# Redesigning a nanobody interface against SarZ

Target, the HTH-type transcriptional regulator SarZ from Pseudomonadota: MGELFSRRIAPYGVTLPMYRVMAVLMEFPGKSLGELCSMTTVELSTLSRLIGTMENKGLVSRRRQENNARTVEIYLTDEGQTMLAELMPIAKHYEDVATGGMSAAQIKALKKTLSEIFVRLDAIEEEMSEPQQD

Starting nanobody (VHH): QVQLQESGGGLVQAGGSLRLSCAASGTIFRIQYSGWYRQAPGKERELVAGINGVGSTSYADSVKGRFTISRDNAKNTVYLQMNSLKPEDTAVYYCAVDVSTAENYYQLEEYWGQGTQVTVSS

A model of the two together, with the target as the first chain:
């Protein structure tokens, strides 16, 4: 499903990782690069390069906080929001096809179950005390 | 491998016009996005105009109404028509394209031209 969606949105000049970042920024505008790393689980260097590419395409902008110039916040531009609005129905269509025959209640229950599984898996990884980068 | 060749830059007086071309050659399945960028001395490179595979265009505010991006898919060429040029438009102009290949139509590869100088005298 990710490959089909990636192929469908490519003519817009957008890759799947770019779409995911735009979706996050629509829900949570003004996030720092570090916050986006946590929310997307993408390595900082990779995310920084991706944000740079998106900025070059006019989809996002960077702003420094006036009270903390070391913190750079990322926002969707108006063009980024317009682009996301065009792409979301496409993503919805692929989601609907993938969940065809399921009721809204079944889909909600599935999403809840998957979220609980991910929370349990994340807790196990933290318990294993893997090295953390400062 | 994709090569980009910009042309059409030069010296022009304020109020004049130039047309930049960026011809792509090599192994090209499909160009999914094309952009023109510019960089003046001591400044960061900025997006001037972009056009994607579905034909949607975007422009920097400073050039809206004066510049027009277009493409010729048969020639793998993107154009920037620059009218009513101002001294502030003086910069090196770069084209960049995102392409698919037959083997990589799910991912986009970015290529940049070497740049062409545009100088607008007052």
């Amino acid at each position: 499903m990710g490959e089909l969606f990636s192929r469908r949105i490519a003519p817009y000049g957008v890759t799947l990782p770019m779409y995911r970042v735009m979706a996050v920024l629509m829900e949570f505008p003004g996030k720092s690069l570090g916050e986006l790393c946590s929310m997307t689980t993408v390595e900082l260097s990779t995310l920084s390069r991706l944000i740079g590419t998106m900025e070059n395409k006019g989809l996002v902008s960077r702003r420094r906080q006036e009270n903390n110039a070391r913190t750079v916040e990322i926002y969707l531009t108006d063009e980024g929001q317009t682009m996301l609005a065009e792409l979301m129905p496409i993503a919805k269509h692929y989601e609907d096809v993938a969940t065809g025959g399921m009721s809204a209640a079944q889909i909600k229950a599935l999403k809840k179950t998957l979220s609980e599984i991910f929370v349990r898996l994340d807790a196990i990884e933290e318990e294993m005390s893997e090295p953390q980068q400062d | 491998q994709v090569q980009l060749q910009e042309s059409g830059g030069g010296l022009v007086q304020a109020g004049g016009s130039l047309r930049l071309s960026c011809a792509a050659s090599g192994t090209i399945f499909r160009i999914q996005y094309s952009g023109w960028y510019r960089q003046a001395p001591g400044k960061e490179r900025e997006l001037v105009a972009g056009i994607n595979g579905v034909g949607s265009t975007s422009y920097a505010d400073s050039v809206k109404g004066r510049f027009t991006i277009s493409r010729d898919n048969a020639k793998n060429t993107v154009y920037l028509q620059m009218n009513s040029l101002k001294p502030e438009d003086t910069a090196v102009y770069y084209c960049a394209v995102d392409v698919s290949t037959a083997e990589n139509y799910y991912q986009l590869e970015e290529y940049w031209g070497q740049g062409t100088q545009v100088t607008v005298s007052s």

The site combines helical target residues, including E3, R7, A10, P11, Y12, N56 and K57, with loop residues such as G13 and T15. At the start, the binder's CDR2 lies against P11 and Y12, while CDR3 reaches E3, R7, G13 and T15. Binder Y33, L47 and D98 meet target K57, and framework Y37 hydrogen-bonds to the backbone of target N56. Numbering is sequential along each chain, not by an antibody scheme.

All structures and binding outcomes here are computer predictions, not measurements. Each trial modifies the best design so far, the incumbent, and is compared with it.

## Trial 1: Y33F/G53K/S58P

Y33F/G53K/S58P comes out behind in the prediction. In CDR1, F33 still rests on target K57 but lacks the hydroxyl. In CDR2, K53 keeps the backbone hydrogen bond to target P11 and adds packing there, while P58 presses more closely on target E79. These added contacts do not explain the decline, and the starting design stays.

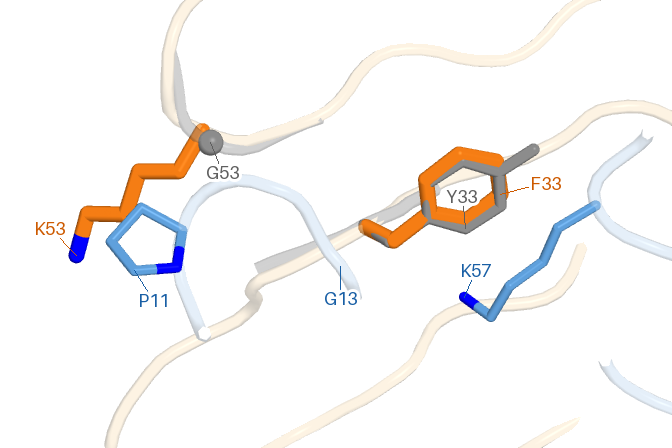
G53K and Y33F near target P11, G13 and K57, with old side chains gray, new ones orange and target residues blue. Each close-up shows one of several predicted models, with close polar atoms joined by dashes; some don't hold up in repeat predictions, and the text doesn't count them.

## Trial 2: Q32N/S58N/Y105A

With Q32N/S58N/Y105A, computed binding goes up, and all three changes carry forward. N32 in CDR1 touches target P11 as well as A10. Where S58 only grazed target E79, N58 packs against it and hydrogen-bonds to the target's K57 backbone. A105 in CDR3 gives up most of the packing on target R7, and binder L47 leaves K57. The new hydrogen bond may help, but no change is isolated.

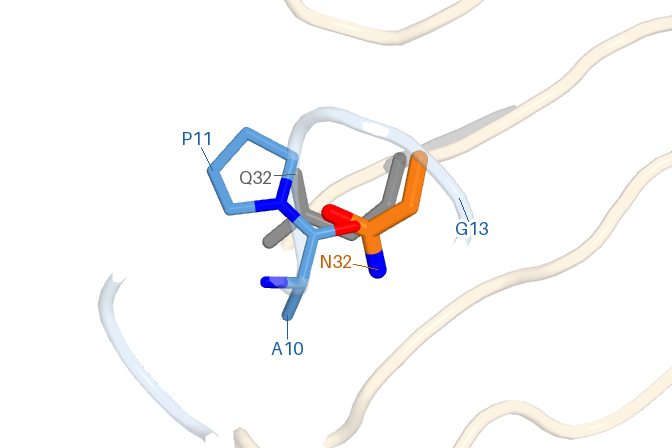
Q32N beside target A10, P11 and G13.

## Trial 3: N52S/Y106W

N52S/Y106W underperforms in silico and is dropped. In the incumbent, N52 of CDR2 hydrogen-bonds to the backbone of target Y12; the shorter serine keeps only the packing. W106 in CDR3 covers target E3, S6 and R7 just as tyrosine does. The lost bond is a possible cost, though the larger ring could also contribute.

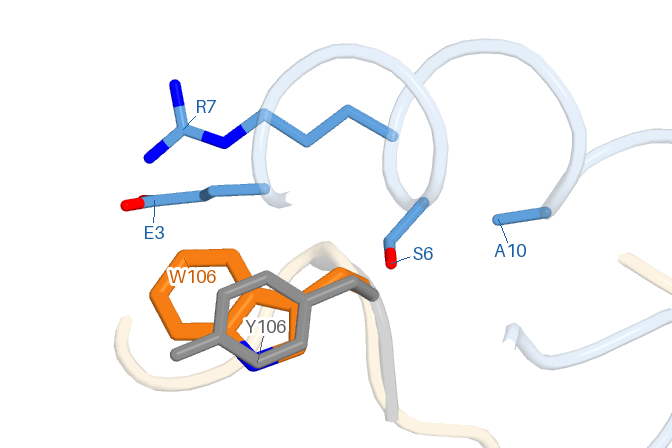
Y106W with target E3, S6, R7 and A10.

## Trial 4: N32W

N32W is predicted to weaken binding, so N32 stays. Both side chains contact target A10 and P11. The indole finds no new partner, which suggests that this patch of helix has little use for extra bulk.

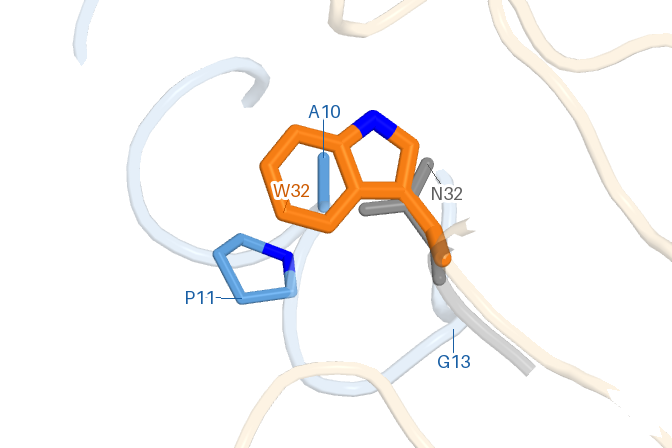
N32W next to target A10, P11 and G13.

## Trial 5: Y33D

Y33D comes out far behind in the prediction and is discarded. The binder's Y33 packs against target K57, whereas the aspartate variant cannot be placed reliably on the target. An acid near a lysine may look attractive, but a broad ring against the lysine's hydrocarbon chain is probably what this position needs.

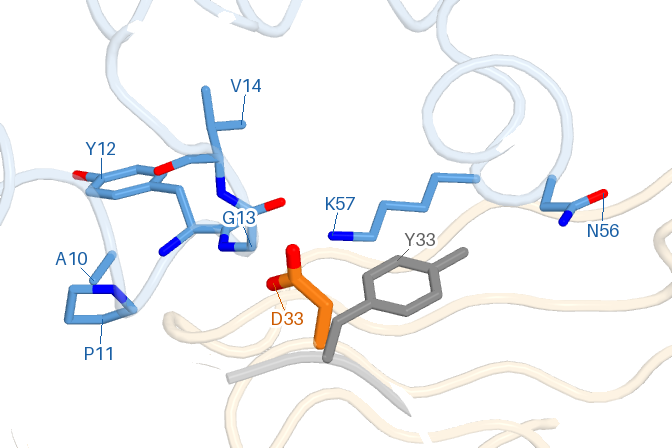
Y33D laid onto the earlier design's pose, near target residues including Y12, N56 and K57.

## Trial 6: N52F

N52F outperforms the incumbent in silico and replaces it. The binder trades asparagine's hydrogen bond and packing at target Y12 for contacts with target K57, L59 and M83. The phenyl ring appears to fill a hydrophobic recess, and burying it plausibly more than repays the lost bond.

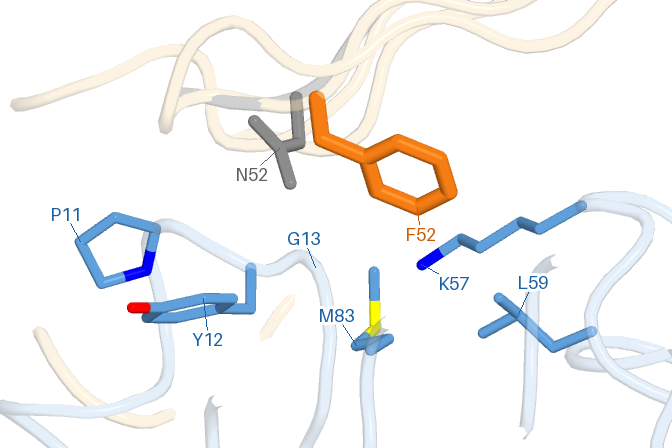
N52F among target Y12, K57, L59 and M83.

## Trial 7: F52L

Computed binding goes down sharply with F52L, and phenylalanine is retained. The binder's L52 touches target Y12 and M83 but does not reach K57 or L59. Hydrophobicity alone seems insufficient here: the length and flat shape of the ring probably matter too.

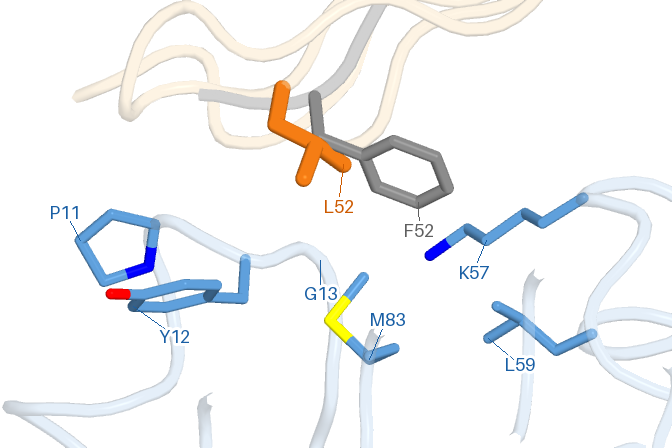
F52L with target Y12, K57, L59 and M83.

## Trial 8: G53A/V54A

G53A/V54A falls behind in the prediction and is not kept. Both CDR2 positions preserve their backbone hydrogen bonds to target P11. A53 adds packing on that proline, and A54 still touches P11 and Y12. However, binder F52 exchanges target L59 for Y12, hinting that its neighbors influence how the ring sits.

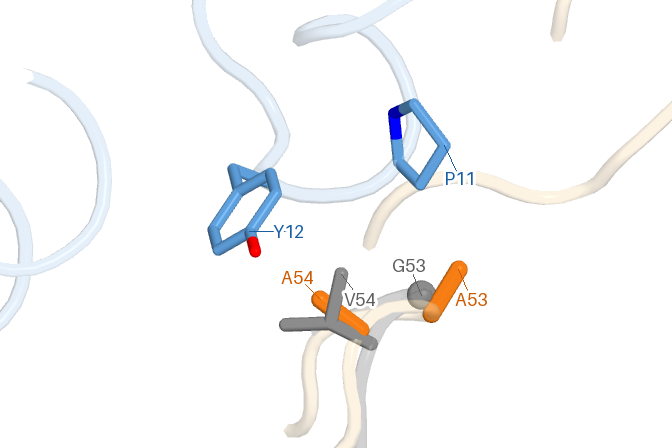
V54A and G53A against target P11 and Y12.

## Trial 9: V54A/N58L/Y106F

V54A/N58L/Y106F is predicted to weaken binding greatly and is set aside. A54 loses its packing on target P11. L58 still meets target E79, but its nonpolar side chain cannot replace asparagine's hydrogen bond to the K57 backbone. F106 keeps the contacts that tyrosine makes. Binder F52 again swaps target L59 for Y12, and binder L108 leaves target V14, so several losses may add up.

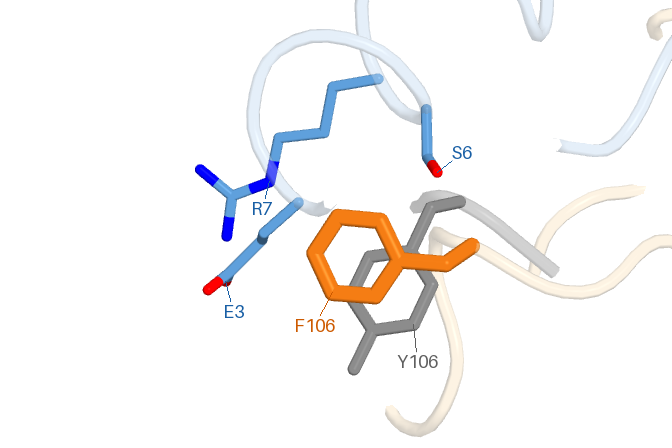
Y106F alongside target E3, S6 and R7.

## Trial 10: F52Y/V54L

F52Y/V54L underperforms by a wide margin in silico, leaving the incumbent in place. The binder's F52 and V54 normally cover target P11, Y12, K57, L59 and M83, but this variant has no dependable bound arrangement. A hydroxyl may be hard to bury in the recess, or leucine may crowd the CDR2 turn.

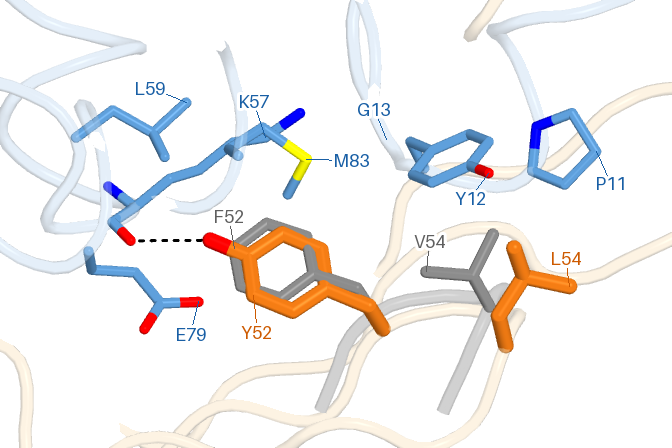
F52Y and V54L near target P11, Y12, K57, L59 and M83.

## Trial 11: R30L/G53L/D98E

With R30L/G53L/D98E, computed binding goes down steeply, and none is kept. In CDR1, L30 loses arginine's contact with target P11. L53 packs on P11 but forfeits glycine's backbone hydrogen bond. In CDR3, E98 preserves the salt bridge to target K57 and adds packing. Binder N32 gains a hydrogen bond to the target's A10 backbone but leaves P11, and binder L108 leaves target V14. The disruption around P11 seems the likeliest cause.

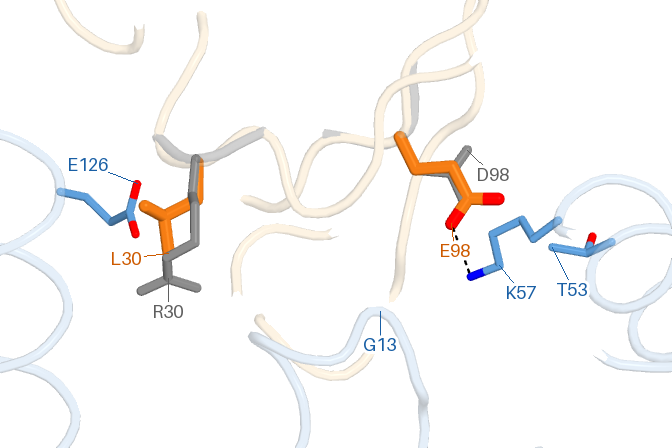
D98E and R30L with target G13, T53, K57 and E126, the old binder laid onto the new pose.

## Trial 12: L108R/E110D

L108R/E110D comes out ahead in the prediction and becomes the incumbent. In CDR3, L108 lies over target G13, V14 and T15; arginine instead packs on A10 and hydrogen-bonds to the V14 backbone, despite approaching the like-charged K57. D110 just brushes target T53, where E110 has no lasting contact.

Elsewhere, binder E103 gains a salt bridge to target R7, the binder's A105 backbone bonds to target E3, and F52 adds target Y12. Binder N32 and Y106 lose target P11 and S6, respectively. The benefit may come from the whole loop resettling.

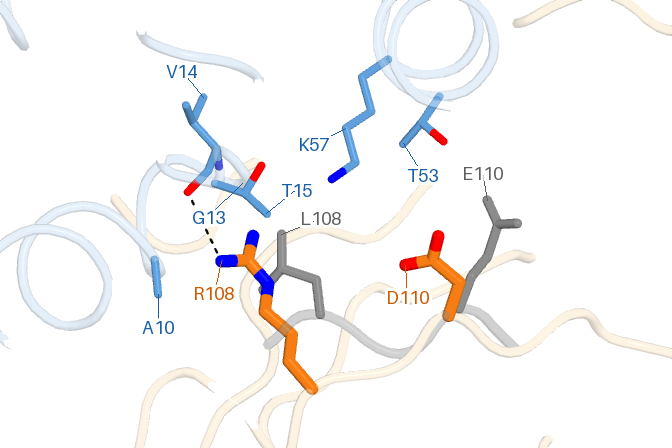
L108R and E110D near target A10, V14, T53 and K57.

## Trial 13: A105L/R108Q

A105L/R108Q strongly underperforms in silico and is dropped. L105 loses alanine's backbone bond to target E3 and its packing on S6. Q108 keeps the hydrogen bond to target V14 and removes the like-charge pairing, but moves from A10 to G13 and T15. The salt bridge from binder E103 to target R7 disappears, so the V14 bond alone apparently cannot hold the loop's arrangement.

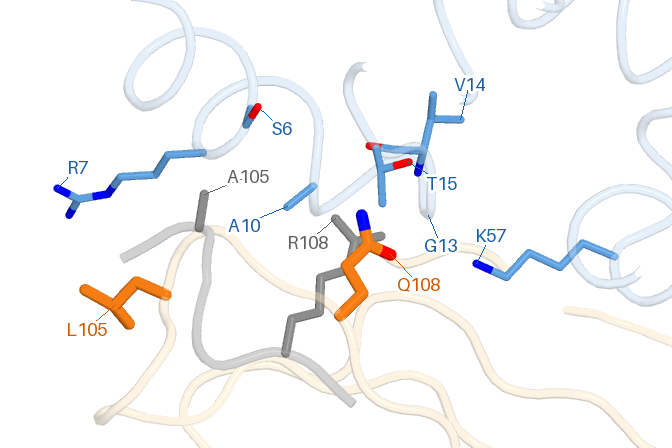
R108Q and A105L with target S6, R7, A10 and V14.

## Trial 14: A105I/Y106N/R108N

A105I/Y106N/R108N is predicted to weaken binding, and the incumbent stands. I105 only grazes target R7, having lost E3 and S6. N106 adds a hydrogen bond to target E3, while N108 gives up target A10 and V14 for T15. Binder E103 again loses its salt bridge, and F52 leaves target Y12. The contacts do not explain why this decline is smaller than that of trial 13.

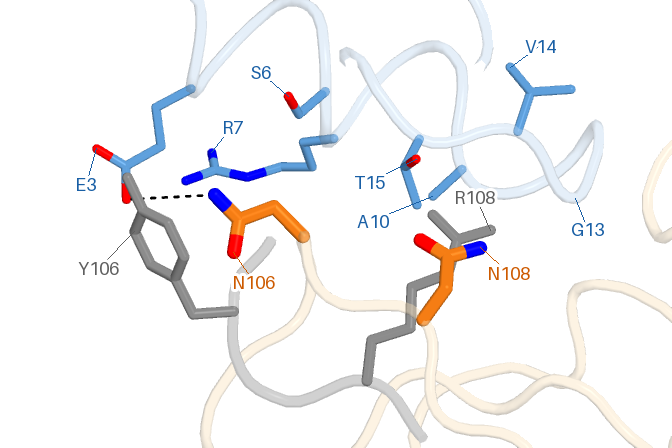
R108N and Y106N around target E3, A10, V14 and T15.

## Trial 15: V54T

V54T leaves computed binding essentially unchanged, and valine stays. Threonine keeps the backbone bond to target P11 and the packing on P11 and Y12. Its similar size and branching probably explain why a hydroxyl is tolerated.

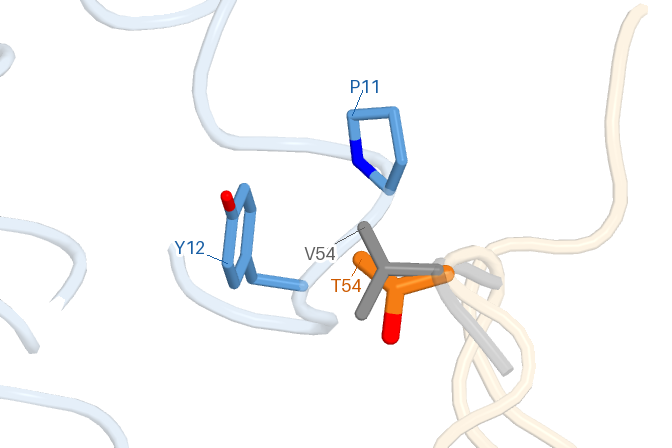
V54T beside target P11 and Y12.

## Trial 16: V54F

Computed binding goes down with V54F, which is not adopted. Phenylalanine makes the same backbone bond and meets the same target residues, P11 and Y12. The contacts show no clear cause, though a large ring may fit less comfortably than a compact branch.

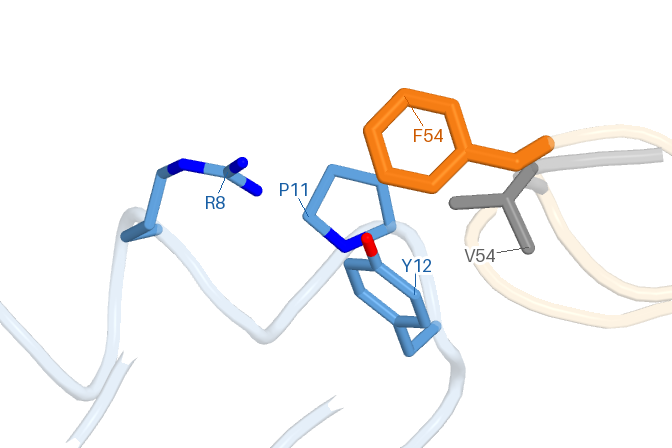
V54F near target R8, P11 and Y12.

## Trial 17: R30L/N32F/F52Y

R30L/N32F/F52Y lands far behind in the prediction and is discarded. In the incumbent, these positions touch target P11, A10 and the recess, respectively; the variant yields no reliable complex. F52Y is shared with trial 10, which also loses its placement. That casts suspicion on the hydroxyl, although it is never tested alone.

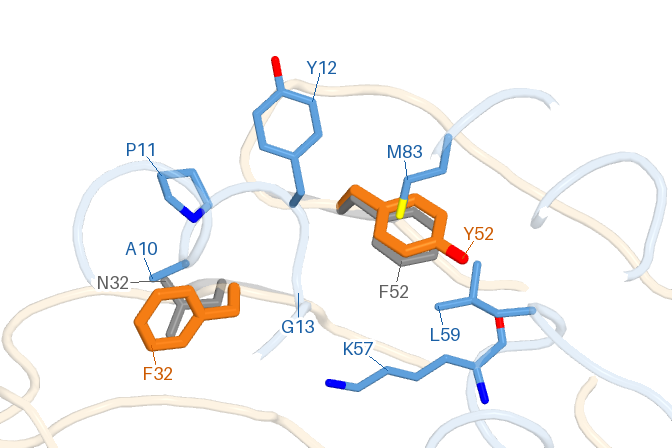
F52Y and N32F laid onto the earlier design's pose, with target A10, P11, Y12, K57, L59 and M83.

## The final design

The best design overall comes from trial 12 and carries Q32N/N52F/S58N/Y105A/L108R/E110D. It far outperforms the starting nanobody in silico, and its interface is predicted with confidence.

Final sequence: QVQLQESGGGLVQAGGSLRLSCAASGTIFRINYSGWYRQAPGKERELVAGIFGVGSTNYADSVKGRFTISRDNAKNTVYLQMNSLKPEDTAVYYCAVDVSTAENAYQREDYWGQGTQVTVSS

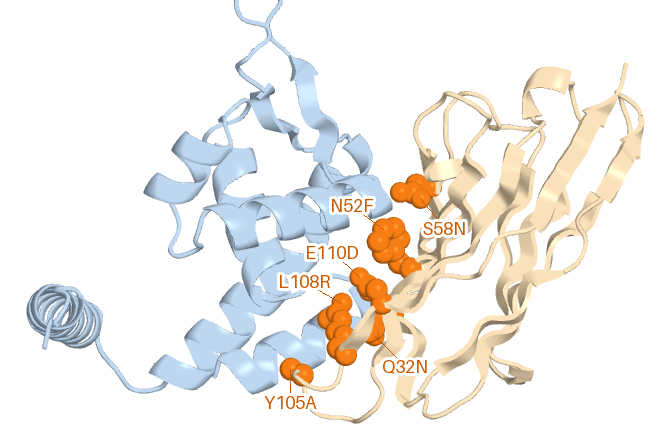
The whole final complex, with the target pale blue, the binder pale orange and side chains that differ from the start as orange spheres.

## What SarZ wants from a binder

The predictions favor phenylalanine at binder position 52, against target Y12, K57, L59 and M83. Beside it, they favor G53 and a compact valine or threonine at 54, both positions bonding through their backbones to target P11. Target K57 is best surrounded by an aromatic ring at 33, an acid at 98 and an amide at 58 that reaches its backbone, with binder Y37 holding neighboring N56.

In CDR3, the favored combination is a small residue at 105, arginine at 108 reaching target A10 and V14, and E103 paired with target R7. The support for these, and for N58, comes only from combined changes.

The predictions argue against aspartate at binder position 33, leucine at 52, and large rings at 32 or 54. More tentatively, they disfavor tyrosine at 52, leucine at 30, any side chain at 53, and bulk at 105 paired with the loss of R108.